Biochemist: A lone tryptophan sits in the tail of our target, an ArnR1-like winged helix-turn-helix domain-containing protein from Nitrososphaerota.

The target reads: MKYRDKTEIITLILRSASKENGAFKTRIMYDAFLSFSQLEVYFPLLLRKGLLVDGEIKKTYKITGKGSHVLELCNSLSHMIDTRKTNKDEKNNTCPTLWRSSNS

The starting 91-residue minibinder reads: SLLERIKDFVLRFARDQGVEDIRYYAPSDRAVAFHVIPGDRLVLIEVELLPGGRVRVILFNDNTGKKREYEIPVGDLPKVISPAKFAELLQ

Predicted starting complex, target first:
Amino acid sequence: MKYRDKTEIITLILRSASKENGAFKTRIMYDAFLSFSQLEVYFPLLLRKGLLVDGEIKKTYKITGKGSHVLELCNSLSHMIDTRKTNKDEKNNTCPTLWRSSNS
Amino acid sequence: SLLERIKDFVLRFARDQGVEDIRYYAPSDRAVAFHVIPGDRLVLIEVELLPGGRVRVILFNDNTGKKREYEIPVGDLPKVISPAKFAELLQ
Repeated sequence: MKYRDKTEIITLILRSASKENGAFKTRIMYDAFLSFSQLEVYFPLLLRKGLLVDGEIKKTYKITGKGSHVLELCNSLSHMIDTRKTNKDEKNNTCPTLWRSSNS
Repeated sequence: SLLERIKDFVLRFARDQGVEDIRYYAPSDRAVAFHVIPGDRLVLIEVELLPGGRVRVILFNDNTGKKREYEIPVGDLPKVISPAKFAELLQ
């Protein structure tokens, strides 16, 4: 079974929330493939760490400047370190926990 | 597998409810999760295997914030994932 680590999940959440006006919670959950349990862990964490803030529209969330820097670091780390290429070469995964064929 | 049978049950249930769309994925090797779209609303369903032939079931209406959580024998899934319970969740 292939599992996303915390960094992958956080990256997907932040990427979705980086849209110009922020993003609705539902959009973020879709983009990051969050279960309810994962939602309960990561949204409070990211709000507490100051990587996300509540948007001006109810149920929207915006990435912060700090969140954007974290997102850039995560993206850069993935590109620079082909060290995860051990994972790429061995795992060959884009989203290890997604049952993508399921909805068709 | 048991997870696959649970998945098939929830998909059939959602289809019988006439939902607009459903997507499912595995958040772990012991769970299956669903995004269910009845009309323009979003319902999260999550079923996690527990020891002893039991499951934890979470139903969450993202539009209203209503949440129902159950710990039941797996054979009781139809009692909590049912038309009456789903209709109540959507209110």

Structural biologist: That tryptophan, Trp99, rests against binder Tyr24 and Ala26. All structures and binding effects here are computed predictions, not measurements.

Biochemist: Is E4A a gain-of-affinity mutation?

Structural biologist: Yes, predicted affinity improves greatly, and it becomes the current lead. Neither residue at this first-helix position steadily touches the target, so direct contacts don't explain it. The pose shifts, bringing binder Tyr25 against target Tyr30 and binder His35 against target Thr26.

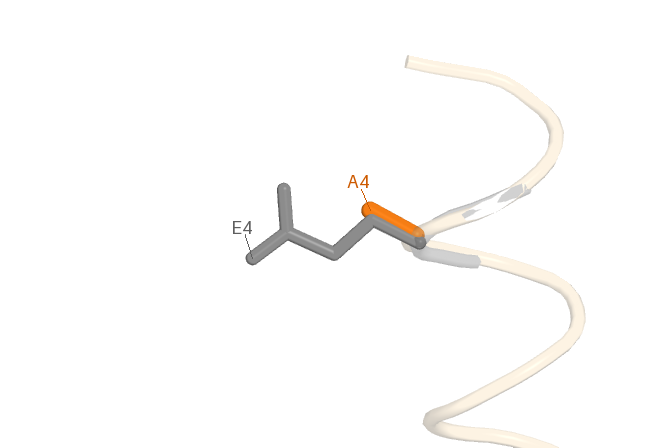
E4A with the old binder overlaid on the new pose, old side chain gray and new orange; target residues, blue in close-ups, are too distant to appear. Each close-up shows one of several predicted models, with close polar atoms joined by dashes; only those that persist from model to model count as bonds in the text.

Biochemist: After F60A, does binding go down?

Structural biologist: No, it's predicted to stay level, so the lead stands. In strand 4, phenylalanine touches target Thr26 and Phe36, while alanine keeps only Phe36. The ring seems dispensable.

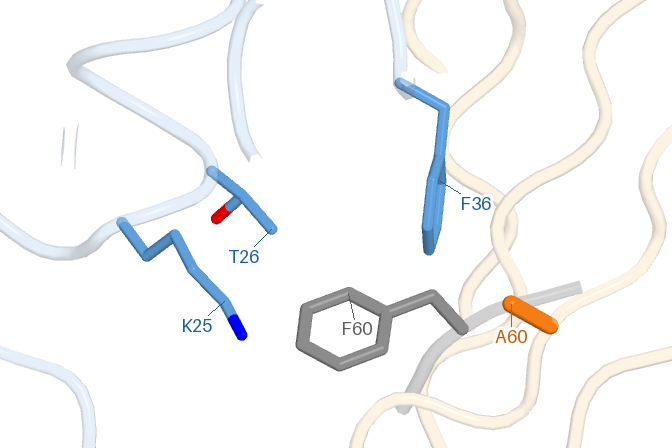
F60A with target Lys25, Thr26 and Phe36.

Biochemist: Suppose we introduce L42E. Is binding predicted to drop?

Structural biologist: No, it's predicted to rise, and L42E joins E4A in the current lead. This loop residue still lies against target Phe24, but glutamate adds a hydrogen bond to target Thr26, whose hydroxyl plausibly suits a carboxylate. Binder His35 also gains a bond to that hydroxyl and contact with target Arg27.

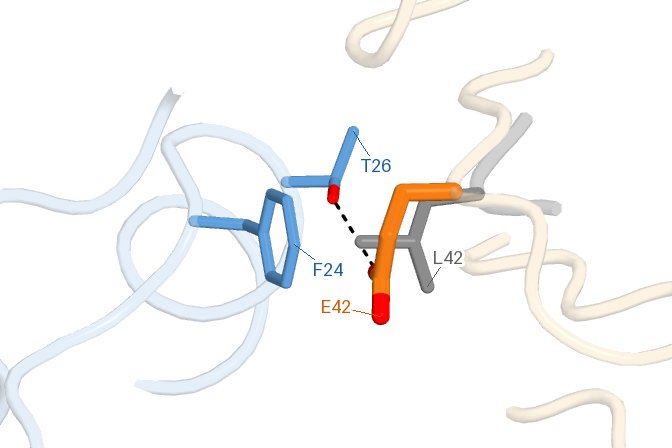
L42E with target Phe24 and Thr26.

Biochemist: Does N63L make the association less stable?

Structural biologist: Yes, the modelled association weakens. The loop asparagine only grazes target Phe24 and Lys59, whereas leucine settles against Phe24. That added hydrophobic contact leaves the loss unexplained.

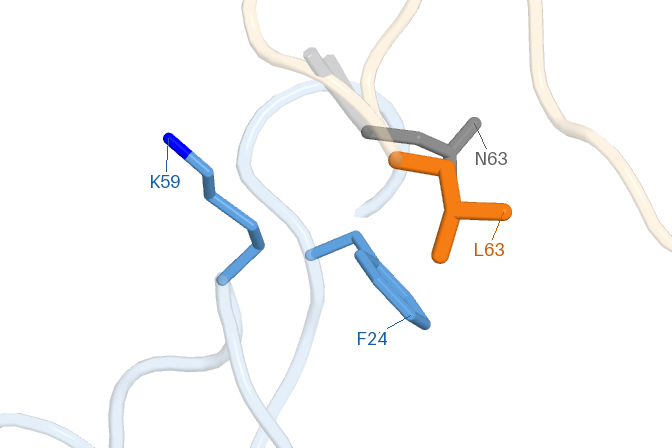
N63L with target Phe24 and Lys59.

Biochemist: Is N63E likely to harm binding?

Structural biologist: Yes, it's predicted to be harmful. Glutamate merely brushes target Lys59. Binder Glu42 leaves target Phe24, and binder His35 loses its bond to target Thr26, so the damage may be indirect. Asn63 stays.

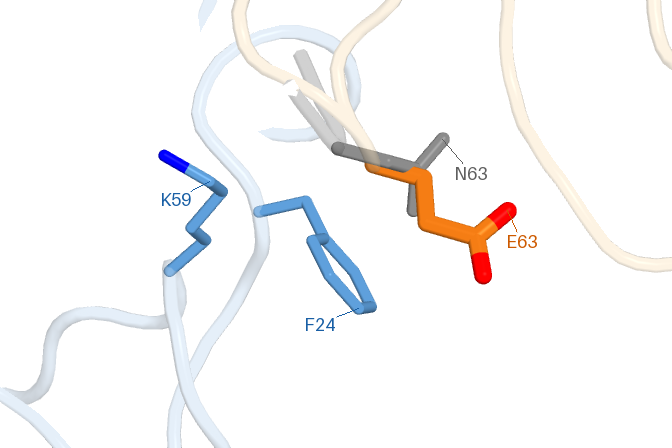
N63E with target Phe24 and Lys59.

Biochemist: My claim for this round is that F60W beats the current lead. Agree?

Structural biologist: I disagree; predicted binding is worse. The larger ring keeps target Phe36 and reaches Lys25 and Leu39, but leaves Thr26. Binder Asp62 also loses its bond to the target's Lys25 backbone. Since alanine is tolerated on the earlier lead, excess bulk may be the trouble.

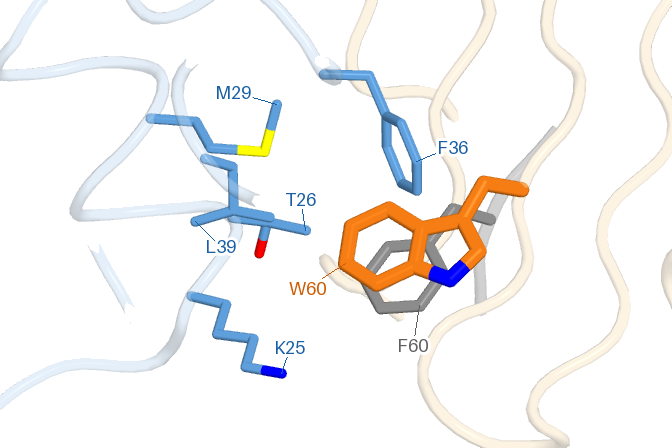
F60W with target Lys25, Thr26, Met29, Phe36 and Leu39.

Biochemist: Does D29E gain affinity?

Structural biologist: No, computed affinity is about unchanged, so it isn't kept. Either acid in this loop rests against target Thr97, and the extra methylene finds nothing new.

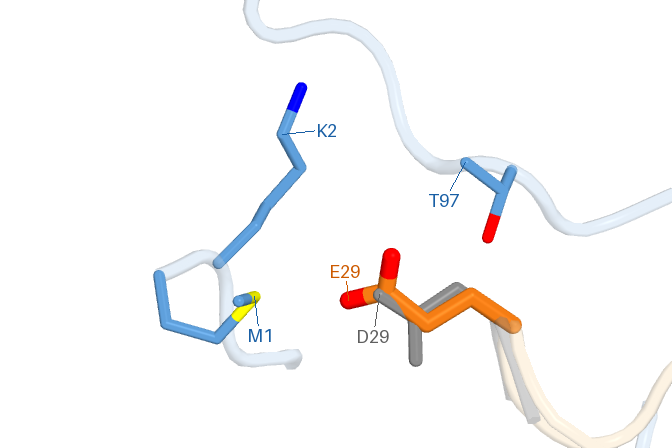
D29E with target Met1, Lys2 and Thr97.

Biochemist: With D62Y, does binding go down?

Structural biologist: Yes, predicted binding falls sharply. The loop aspartate hydrogen-bonds to the backbone of target Lys25 and Thr26. Tyrosine loses both bonds and leans on target Thr26 and Met29. A small carboxylate probably fits the start of that target helix as a bulky ring cannot.

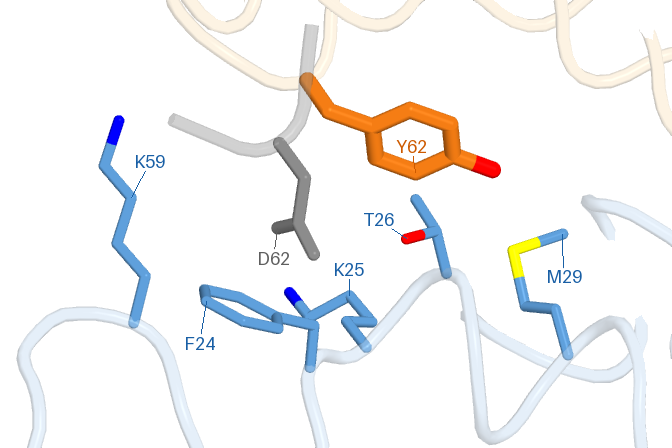
D62Y with target Phe24, Lys25, Thr26, Met29 and Lys59.

Biochemist: Assume V43Q goes in. Should we expect a drop?

Structural biologist: Yes, a drop is predicted. The strand 3 valine hardly reaches target Thr26, and glutamine makes no lasting contact. Binder His35 switches from that threonine's hydroxyl to its backbone. Perhaps the β-branched valine helps keep the sheet in shape.

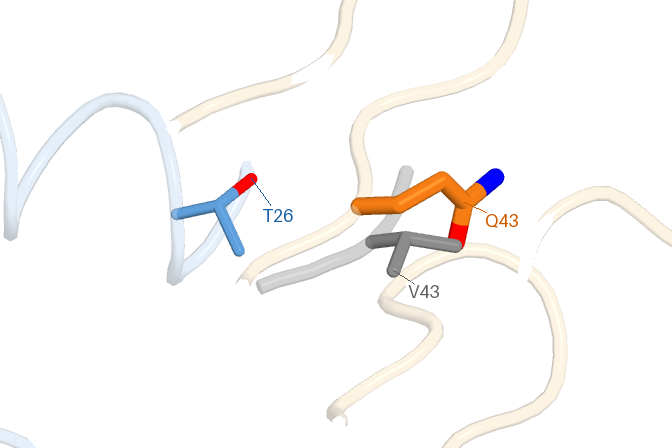
V43Q with target Thr26.

Biochemist: Does E42W destabilize the association?

Structural biologist: Yes, the complex is predicted to be less stable. Tryptophan touches target Phe24 and Arg27 but gives up glutamate's bond to Thr26. More surface apparently doesn't replace that polar link.

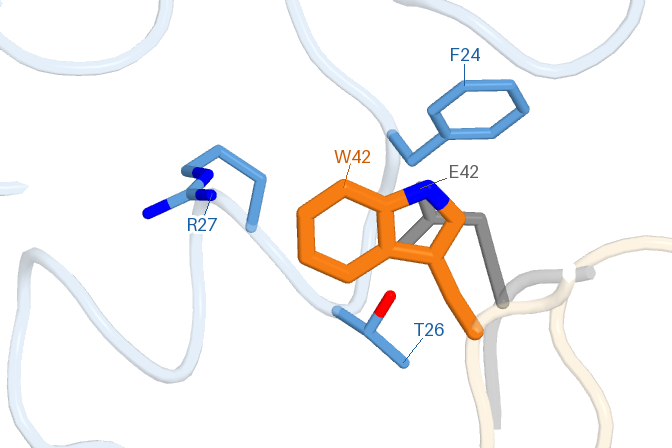
E42W with target Phe24, Thr26 and Arg27.

Biochemist: Is E42Q likely to hurt?

Structural biologist: Yes, binding is expected to suffer. Glutamine has nearly the same shape and still touches target Phe24, yet the Thr26 bond disappears. Of the four residues seen here, only glutamate makes it, suggesting that the charged acceptor matters. Glu42 stays.

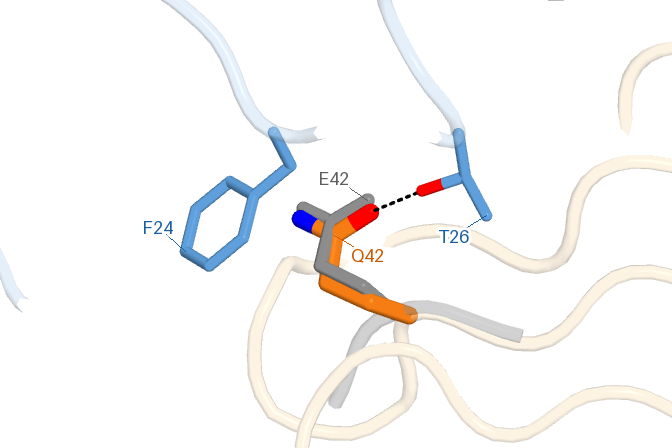
E42Q with target Phe24 and Thr26.

Biochemist: I propose that D29P binds better than the current lead. Do you agree?

Structural biologist: No, they're predicted to be about equal, and the lead holds. Proline only skims target Thr97, where aspartate sits more closely. This loop position doesn't appear to need a charge.

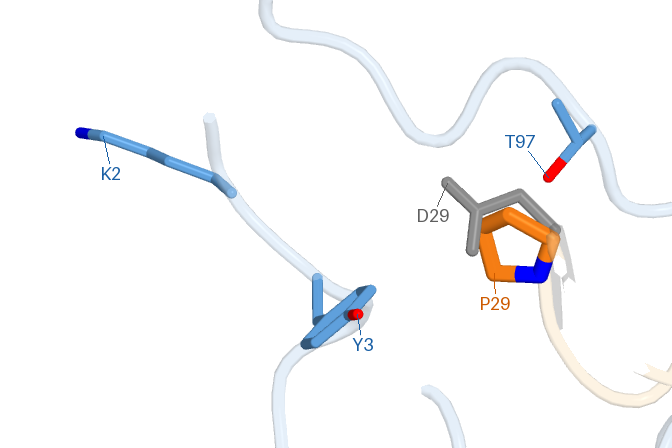
D29P with target Lys2, Tyr3 and Thr97.

Biochemist: Is D62E a gain in affinity?

Structural biologist: No, it reduces predicted affinity. Glutamate keeps the backbone bonds to target Lys25 and Thr26, and adds Phe24 contact and a bond to Thr26's hydroxyl. However, binder Glu42 loses that phenylalanine and binder His35 loses that hydroxyl. The longer side chain may displace its neighbours, and Asp62 remains.

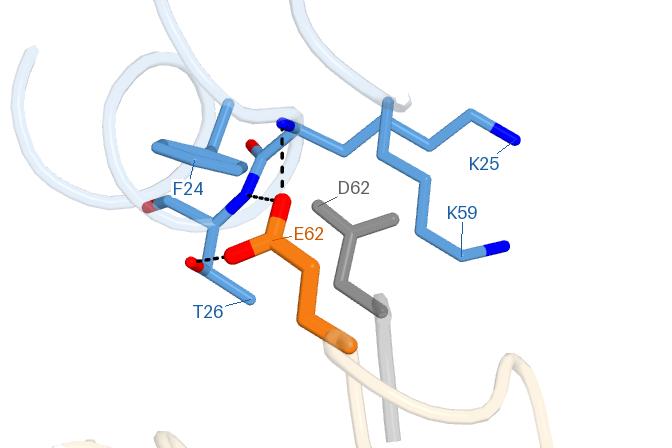
D62E with target Phe24, Lys25, Thr26 and Lys59.

Biochemist: Does binding decline after A26M?

Structural biologist: No, modelled binding stays level, leaving the lead unchanged. The loop alanine touches target Trp99 and shares a backbone hydrogen bond with it. Methionine keeps only the packing, while binder Lys7 and Val32 also reach the tryptophan, possibly compensating.

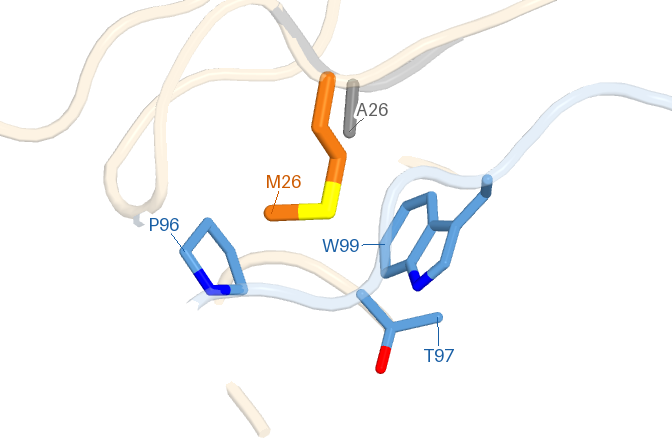
A26M with target Pro96, Thr97 and Trp99.

Biochemist: If A26V is introduced, is binding predicted to fall?

Structural biologist: No, it's predicted to hold steady, and alanine stays. Valine loses both the bond and the packing with target Trp99, and just grazes target Phe33. This position's hold on the tail therefore seems to count for little.

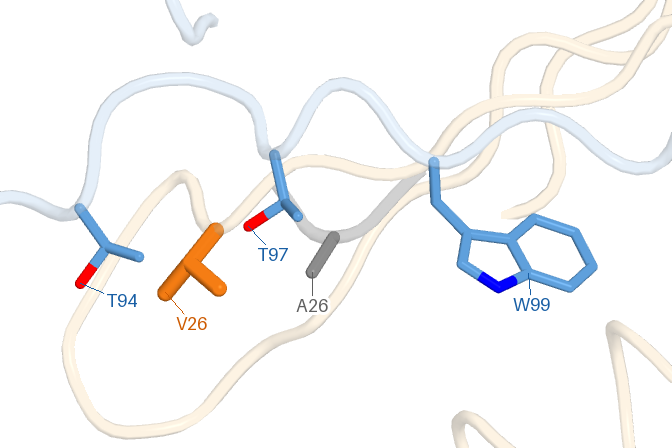
A26V with target Thr94, Thr97 and Trp99.

Biochemist: Does L44V make the complex less stable?

Structural biologist: Yes, predicted stability falls. From strand 3, leucine spans target Met29 and Phe36. The shorter valine keeps Met29 but trades Phe36 for Thr26, and binder His35 loses its bond to that threonine's hydroxyl. Leucine's reach probably suits this hydrophobic patch.

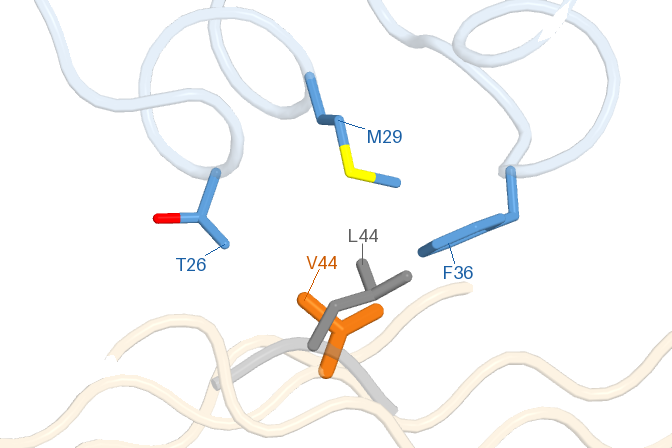
L44V with target Thr26, Met29 and Phe36.

Biochemist: Which design comes out best overall?

Structural biologist: E4A/L42E, which is predicted to bind far better than the start and has a confidently modelled interface.

Its sequence is: SLLARIKDFVLRFARDQGVEDIRYYAPSDRAVAFHVIPGDREVLIEVELLPGGRVRVILFNDNTGKKREYEIPVGDLPKVISPAKFAELLQ

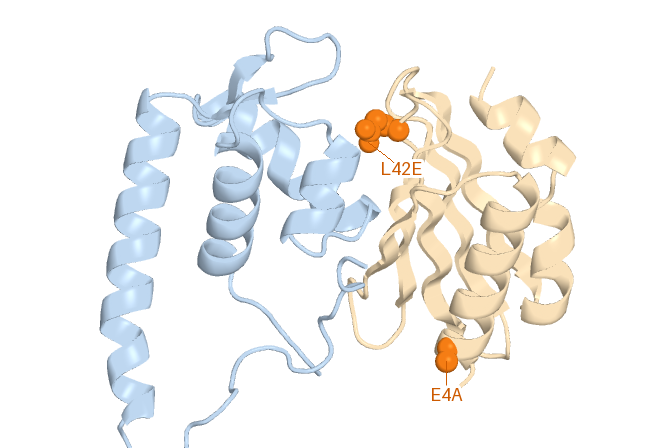
The final complex, with the target pale blue, the binder pale orange and the E4A/L42E side chains as orange spheres.

Biochemist: So what does this target want from a binder?

Structural biologist: The predictions favor a closely fitted polar cluster around target Thr26. Binder Glu42 and His35 bond to its hydroxyl, while the short Asp62 bonds to the backbone there and at target Lys25. Every variant that loses the histidine's hydroxyl bond fares worse, although no mutation tests His35 itself.

Beside that cluster, they favor binder Leu44 reaching across target Met29 and Phe36. Binder Ala4, Val43 and Asn63 are also preferred, despite little or no direct contact. Binder positions 26 and 29, facing the target's tail, tolerate the changes tried, and position 60 can shrink, at least before L42E.

In the binder, the predictions argue against tryptophan at 42 or 60, a neutral residue at 42, a shorter side chain at 44, and lengthening Asp62, above all to tyrosine.